# A nanobody against ribosomal protein bL17, change by change

The target is large ribosomal subunit protein bL17 from the PVC group.

Target sequence: MRHKRIAKKFGRSTSHRKALMSSLVTNLIINSSIKTTLPKAKQARRDAEKMVTLARKGTLAARRLAASRLQSPAAVRILFDSVVPAMEGRPGGYTRIYKLGHRTGDGAEMCLLQWVVTPKKPEASAEKAAPEAESEKKA

Starting nanobody, numbered sequentially along the chain: QVQLVESGGGLVQAGDSLRLSCAASGRTDSIDTMGWFRQAPGKERERVASISLADGSPDYADSVKGRFTISRDNAKRTLYLQMNTLKPEDTAVYYCAALAGYFGAYWGQGTQVTVSS

A model of the two together, with the target as the first chain:
């Protein structure tokens, strides 16, 4: 059942939604896919695609901003070093939603949110990188 | 890590049957759901059928109910899709998928099914 907010302060609800969306986007970046409900997937799609657009700038300022919005340093690295290169040549539309049907029990419409092109997964040794650009691309 | 290999696709006539197979290998213990998806030219990939590995219950897209049957041979780690009464609109690349929890999603390379009228 979707929780409806009634008579609550906007600030508290907004912070909770931002934290939830940040978590979903962080996990999408780290795992390349997430299974969630359709409404959550649609919002996470918007936020994830904004993150890709930000990261395509390739600047230190963009990396710093991405780091402030994502919950994991590994996600920032994966975003810039794996996800962005996989999206080369695309003007937009970086994600896809695959409907999975309704979950038993509550009947929520479940779906899979994924990148349209599967990024290369970083190798285990990539977490320590000397020259950032070159070491990160090994992943 | 899970590897999925589809087989059994081909060219058939409307009304024919085909049986697709998907062999799963690697770390299959965490898989909780398997399914078949398809993608026709110019269309988005859509779910055809899925099966829960917890209780074996299947779920079908409305467009294939009564014609397709999903099943699994746990001993062989193989997922099947029996497709009966095939129609030209069933023409697509068919993909096997395995889902593990909230974050694991594995796809096969796909097998082409073409149904001519």
């Amino acid at each position: 059942m979707r929780h409806k907010r009634i008579a609550k302060k906007f600030g508290r609800s907004t912070s909770h939604r931002k934290a939830l969306m940040s978590s979903l986007v962080t996990n999408l970046i780290i795992n390349s896919s997430i299974k969630t409900t359709l409404p959550k997937a649609k919002q996470a799609r918007r936020d994830a695609e904004k993150m890709v657009t930000l990261a395509r700038k390739g600047t230190l300022a963009a990396r710093r901003l991405a780091a402030s919005r994502l919950q994991s340093p590994a996600a920032v690295r994966i975003l810039f070093d794996s996800v962005v290169p996989a999206m080369e040549g695309r003007p937009g539309g970086y994600t896809r939603i695959y409907k999975l049907g309704h979950r038993t029990g509550d009947g929520a419409e479940m779906c899979l949110l994924q990148w349209v092109v599967t990024p290369k997964k970083p190798e285990a040794s990539a977490e320590k990188a000397a020259p950032e650009a070159e070491s990160e691309k090994k992943a | 890590q899970v590897q999925l290999v589809e087989s059994g696709g081909g060219l058939v006539q409307a009304g024919d049957s085909l049986r697709l197979s998907c062999a799963a290998s690697g770390r299959t213990d965490s898989i909780d759901t398997m399914g078949w998806f398809r993608q026709a030219p110019g269309k988005e990939r859509e779910r055809v059928a899925s099966i829960s590995l917890a209780d074996g219950s299947p779920d079908y897209a409305d467009s294939v109910k009564g014609r397709f049957t999903i099943s699994r041979d746990n001993a062989k780690r193989t997922l099947y899709l029996q497709m009966n009464t095939l129609k030209p609109e069933d023409t697509a690349v068919y993909y096997c998928a395995a889902l593990a929890g909230y974050f694991g999603a594995y796809w096969g390379q796909g097998t082409q099914v073409t149904v001519s009228s």

All structures and effects on binding described here come from computational prediction, not laboratory measurement.

## Round 1

With tyrosine in place of Ser52 and glutamate in place of Asp55, both in CDR2, the binder is predicted to bind more tightly than the starting design.

The starting design has no reliable placement on the target. Now Tyr52 rests against target Arg103, while Glu55 makes no lasting contact. That suggests tyrosine matters more, although neither change is tested alone. This variant becomes the parent sequence, the base for further changes.

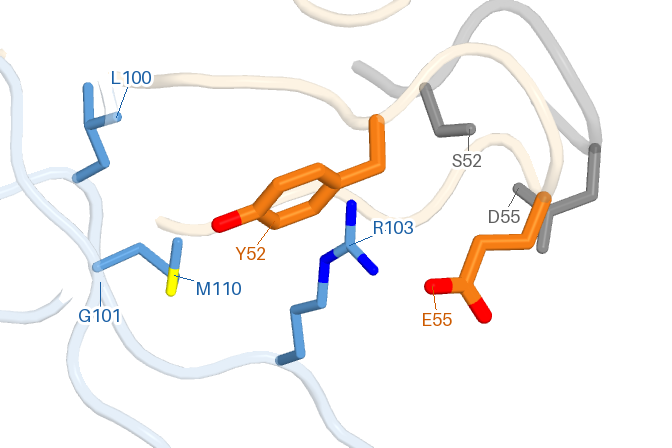
Tyrosine in place of Ser52 and glutamate in place of Asp55, with old side chains gray, new ones orange, and target Leu100, Gly101, Arg103 and Met110 blue. Each close-up shows one of several predicted models, with close polar atoms joined by dashes; the text counts only contacts that most of the models share.

## Round 2

With lysine in place of Asp32 in CDR1 and aspartate in place of Tyr102 in CDR3, predicted affinity falls far below that of the parent sequence.

In the parent, both positions engage target Lys35: Asp32 through a salt bridge, Tyr102 through packing and a hydrogen bond between backbones. The variant cannot be placed reliably. Repulsion between the two lysines is plausible, but either change could be responsible, and both are dropped.

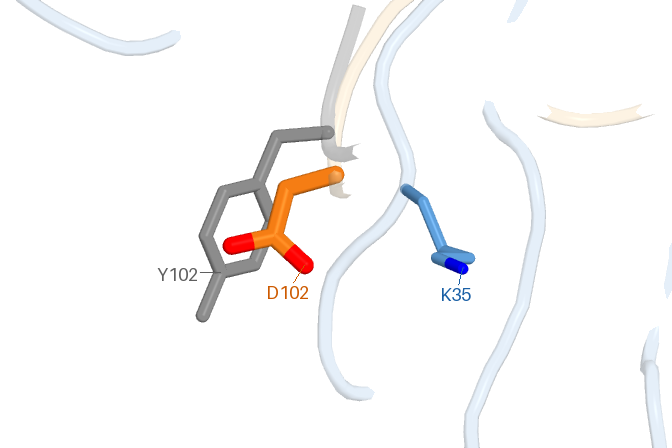
Aspartate in place of Tyr102, overlaid on the parent's pose beside target Lys35.

## Round 3

Modelled binding with aspartate in place of Ala54 and asparagine in place of Asp59, both in CDR2, is far better than that of the parent sequence.

Ala54 has no stable partner, whereas Asp54 forms a salt bridge with target Arg103. Asp59 only grazes target Leu100 and Gly101, whereas Asn59 lies against that glycine and hydrogen-bonds to the backbone of target His102. The binder's Glu55 also engages, meeting target Arg103 and bonding to the Thr104 backbone. A complementary charge and a hydrogen-bonding amide may both contribute, and both changes carry forward.

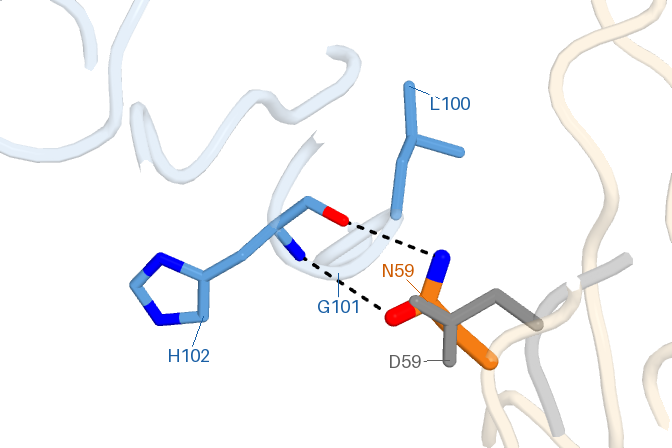
Asparagine in place of Asp59, with target Leu100, Gly101 and His102.

## Round 4

The variant with glycine in place of Ser57 in CDR2 is predicted to bind far less tightly than the parent sequence.

Serine hydrogen-bonds to target Thr104, but glycine makes no lasting contact. Binder Asp54 also loses its salt bridge to target Arg103, Glu55 its packing there, and Ala105 its packing against target Leu112. Glycine's flexibility may unsettle the loop, spreading the damage beyond one bond. Ser57 stays.

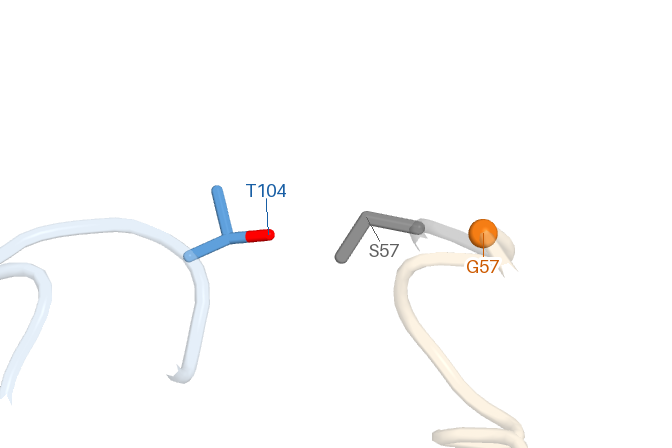
Glycine in place of Ser57, with target Thr104.

## Round 5

With tryptophan in place of Asp32 and tyrosine in place of Asp54, computed affinity drops sharply relative to the parent sequence.

The aspartates form salt bridges with target Lys35 and Arg103, respectively. Bulky, neutral rings cannot reproduce those charge pairs, which may be why no convincing binding arrangement emerges. The two effects cannot be separated, and neither change is kept.

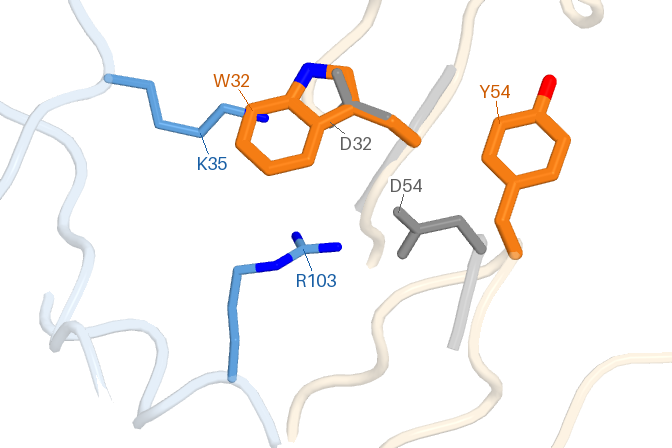
Tryptophan in place of Asp32 and tyrosine in place of Asp54, overlaid on the parent's pose with target Lys35 and Arg103.

## Round 6

Predicted binding with isoleucine in place of Thr33 in CDR1 and arginine in place of Tyr102 is on par with that of the parent sequence.

Position 33 trades a hydrogen bond to target Lys35 for hydrophobic contact with target Leu100. Arg102 keeps the backbone bond to Lys35 and adds a salt bridge to target Glu132. Elsewhere, binder Glu44 pairs with target Arg96, and Tyr52 meets target His102. Gains and losses may cancel, and the parent is retained.

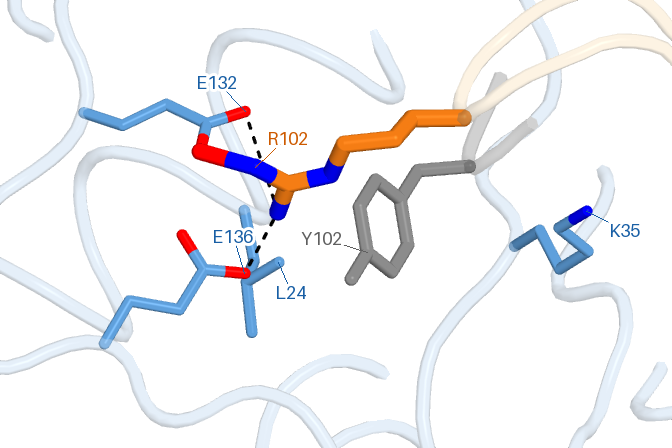
Arginine in place of Tyr102, with target Leu24, Lys35, Glu132 and Glu136.

## Round 7

With methionine in place of Ser50 in CDR2 and aspartate in place of Gly101 in CDR3, the binder is expected to bind much less tightly than the parent sequence.

Ser50 hydrogen-bonds to the backbone of target Leu100, while methionine merely leans on that residue. Binder Gly101 bonds through its backbone to target Lys35, which aspartate hardly reaches. Tyr52 and Glu55 also lose contacts along the target's Gly101 to Thr104 stretch. Either larger side chain might disturb a close fit, and both are discarded.

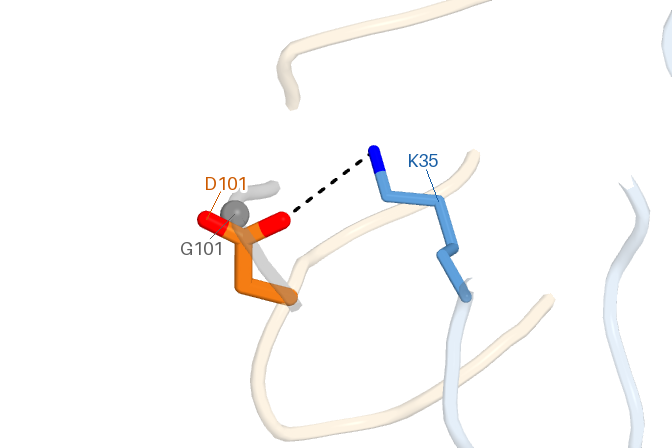
Aspartate in place of binder Gly101, with target Lys35.

## Round 8

With glutamine in place of Glu55, predicted affinity decreases relative to the parent sequence.

Glu55 packs against target Arg103 and Thr104, forming a salt bridge with the first and hydrogen bonds with the second. Glutamine, similar in shape but neutral, keeps only the Thr104 interactions. The negative charge therefore appears useful, and a new salt bridge from binder Glu44 to target Arg96 does not compensate. Glu55 stays.

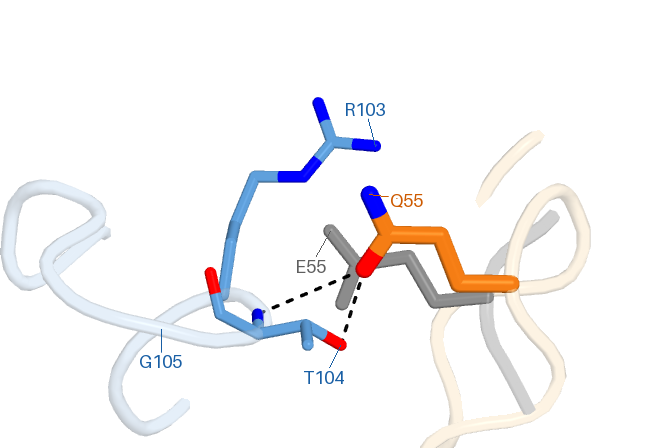
Glutamine in place of Glu55, with target Arg103, Thr104 and Gly105.

## Round 9

Modelled binding with arginine in place of Tyr102, this time alone, is better than that of the parent sequence.

The backbone hydrogen bond to target Lys35 persists, and binder framework residue Arg47 gains a salt bridge with target Glu109. The Glu132 pairing of round 6 does not recur, so Arg102's own contacts do not explain the gain. The comparison does suggest that isoleucine at position 33 offsets the benefit in that round. Arg102 joins the parent sequence.

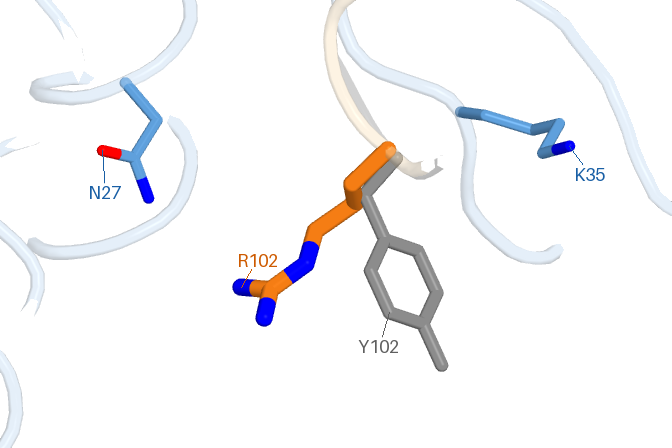
Arginine in place of Tyr102, with target Asn27 and Lys35.

## Round 10

The variant with glycine in place of Asp32 and threonine in place of Ser57 is predicted to bind far more weakly than the parent sequence.

In this parent, Asp32 pairs with target Lys35, while Ser57 only brushes target Thr104. The variant has no dependable placement. Losing the salt bridge seems the likelier cause, though threonine's extra methyl group could contribute. Neither change survives.

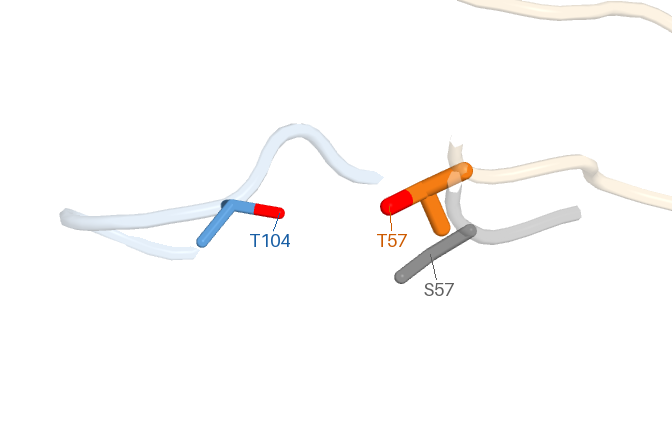
Threonine in place of Ser57, with target Thr104.

## Round 11

With glutamine in place of the binder's Gly101, computed affinity falls steeply from that of the parent sequence.

The backbone hydrogen bond to target Lys35 gives way to a glancing contact, and the binder shifts. New bonds form elsewhere, but Arg47 and Glu55 lose their salt bridges and Asn59 its bond to target His102. Together with round 7, this suggests the position needs glycine's small size or backbone freedom. Glycine is retained.

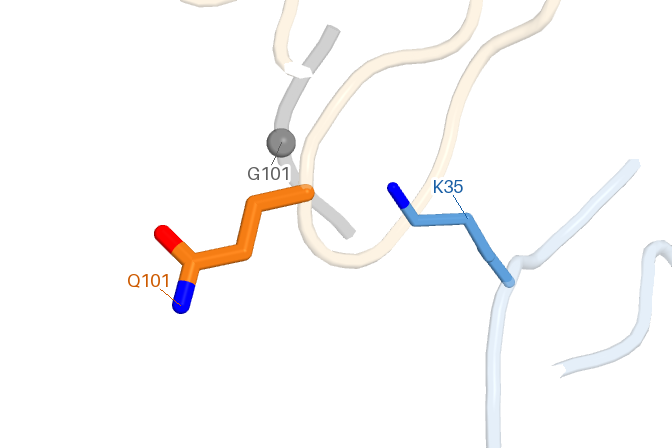
Glutamine in place of binder Gly101, with target Lys35.

## Round 12

Predicted binding with tryptophan in place of Tyr52 is worse than that of the parent sequence.

Tyrosine sits against target Gly101, Arg103 and Met110 and hydrogen-bonds to that glycine's backbone. Tryptophan keeps the Arg103 and Met110 contacts, reaches target Leu100 and His102, and bonds to the His102 backbone instead. However, binder Glu55 loses some of its contacts and Arg47 its salt bridge, so the larger ring may fit at its neighbours' expense. Tyr52 stays.

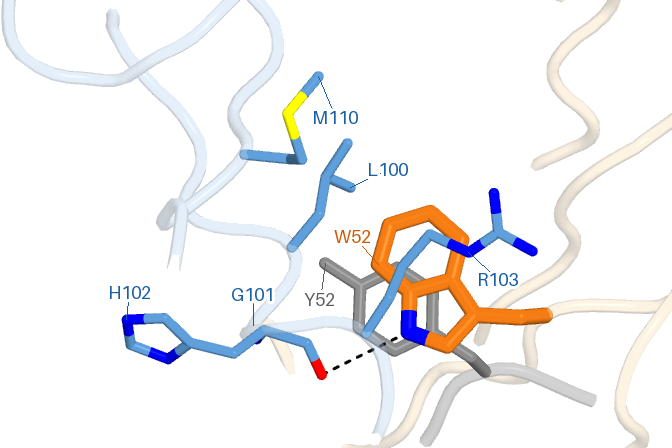
Tryptophan in place of Tyr52, with target Leu100 through Arg103 and Met110.

## Round 13

With arginine in place of Glu55 and methionine in place of Phe103 in CDR3, the binder is expected to bind far less tightly than the parent sequence.

Glu55 holds target Arg103 and Thr104, while Phe103 nestles against target Asn27, Asn31 and Ile34 and bonds through its backbone to Ser33. The variant finds no reliable pose. Charge repulsion at Arg103 and loss of the ring's packing are both plausible causes. Both changes are dropped.

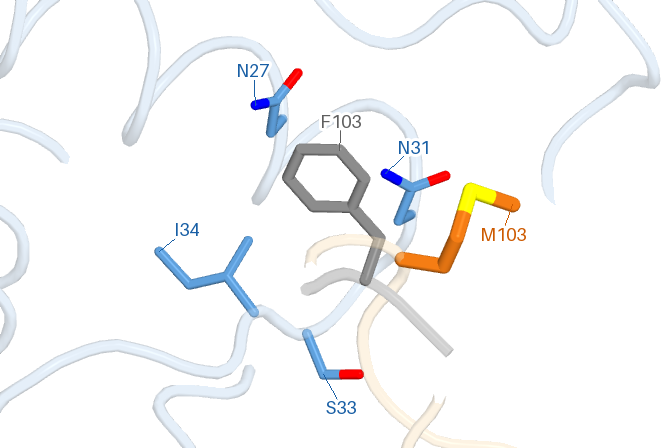
Methionine in place of Phe103, with target Asn27, Asn31, Ser33 and Ile34.

## Round 14

With asparagine in place of Asp54 and valine in place of Asn59, predicted affinity decreases greatly relative to the parent sequence.

Neutral Asn54 loses the salt bridge to target Arg103 and finds no steady partner. Val59 touches target Leu100 and Gly101 but lacks the hydrogen bond to His102. Binder Arg47 also loses its hold on target Leu100 and Glu109. Contacts gained elsewhere apparently cannot replace these interactions, though the blame cannot be divided between the changes. The parent stands.

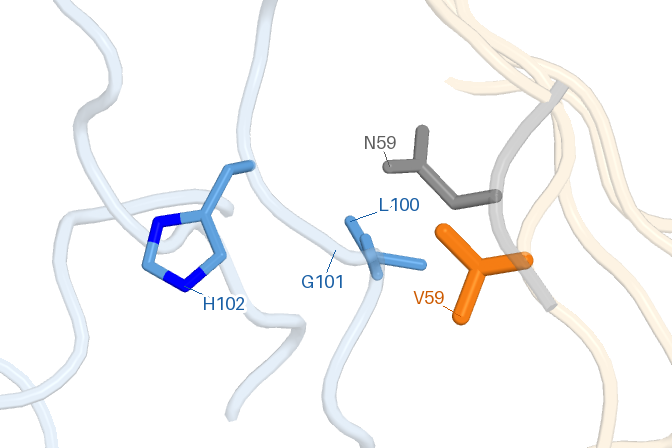
Valine in place of Asn59, with target Leu100, Gly101 and His102.

## Round 15

Modelled binding with valine in place of Glu55 and isoleucine in place of Ser57 is worse than that of the parent sequence.

Val55 only skims target Arg103, giving up the salt bridge and the Thr104 hydrogen bonds. Ile57 exchanges serine's faint contact with Thr104 for faint ones with target His102 and Arg103. Hydrophobic side chains seem to offer this polar loop little, and neither is kept.

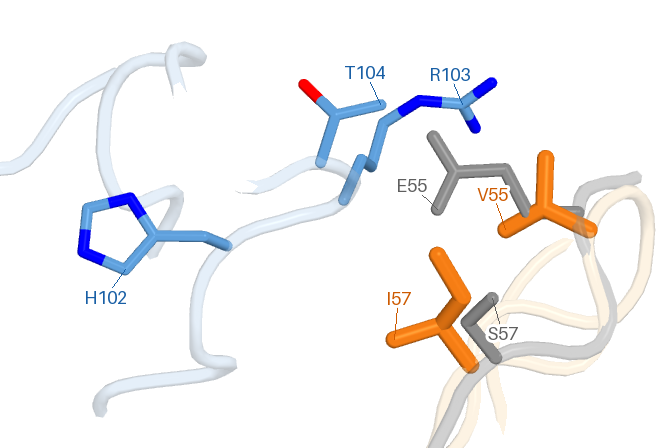
Valine in place of Glu55 and isoleucine in place of Ser57, with target His102, Arg103 and Thr104.

## What the predictions favor

The best design comes from round 9. It carries Tyr52, Asp54, Glu55, Asn59 and Arg102, and is predicted to bind far better than the start, with a confidently modelled interface.

Final sequence: QVQLVESGGGLVQAGDSLRLSCAASGRTDSIDTMGWFRQAPGKERERVASIYLDEGSPNYADSVKGRFTISRDNAKRTLYLQMNTLKPEDTAVYYCAALAGRFGAYWGQGTQVTVSS

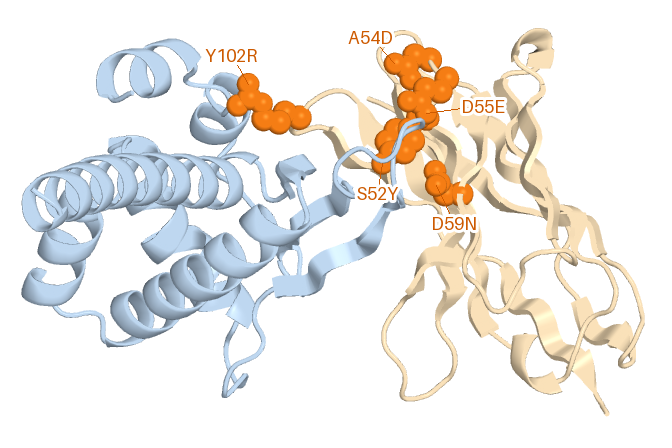
The final complex, with the target pale blue, the binder pale orange and side chains that differ from the start as orange spheres.

Along the target's Leu100 to Thr104 stretch, the predictions favor acidic binder residues at 54 and 55 to pair with Arg103, tyrosine at 52 to pack beside it, and polar Ser50 and Asn59 to bond to the target backbone.

Around target Lys35, they favor glycine at binder position 101 and arginine at 102. Asp32 and aromatic Phe103 also look worth keeping, although neither is changed alone. Binder Phe37, Arg45, Arg47, Leu99, Ala105 and Trp107, all unvaried, cover target Tyr98, Leu100 and Leu112.

The predictions argue against removing or reversing the negative charges that face Lys35 and Arg103, enlarging binder positions 52 or 101, putting glycine at 57, and trading CDR2's hydrogen bonds for hydrophobic bulk.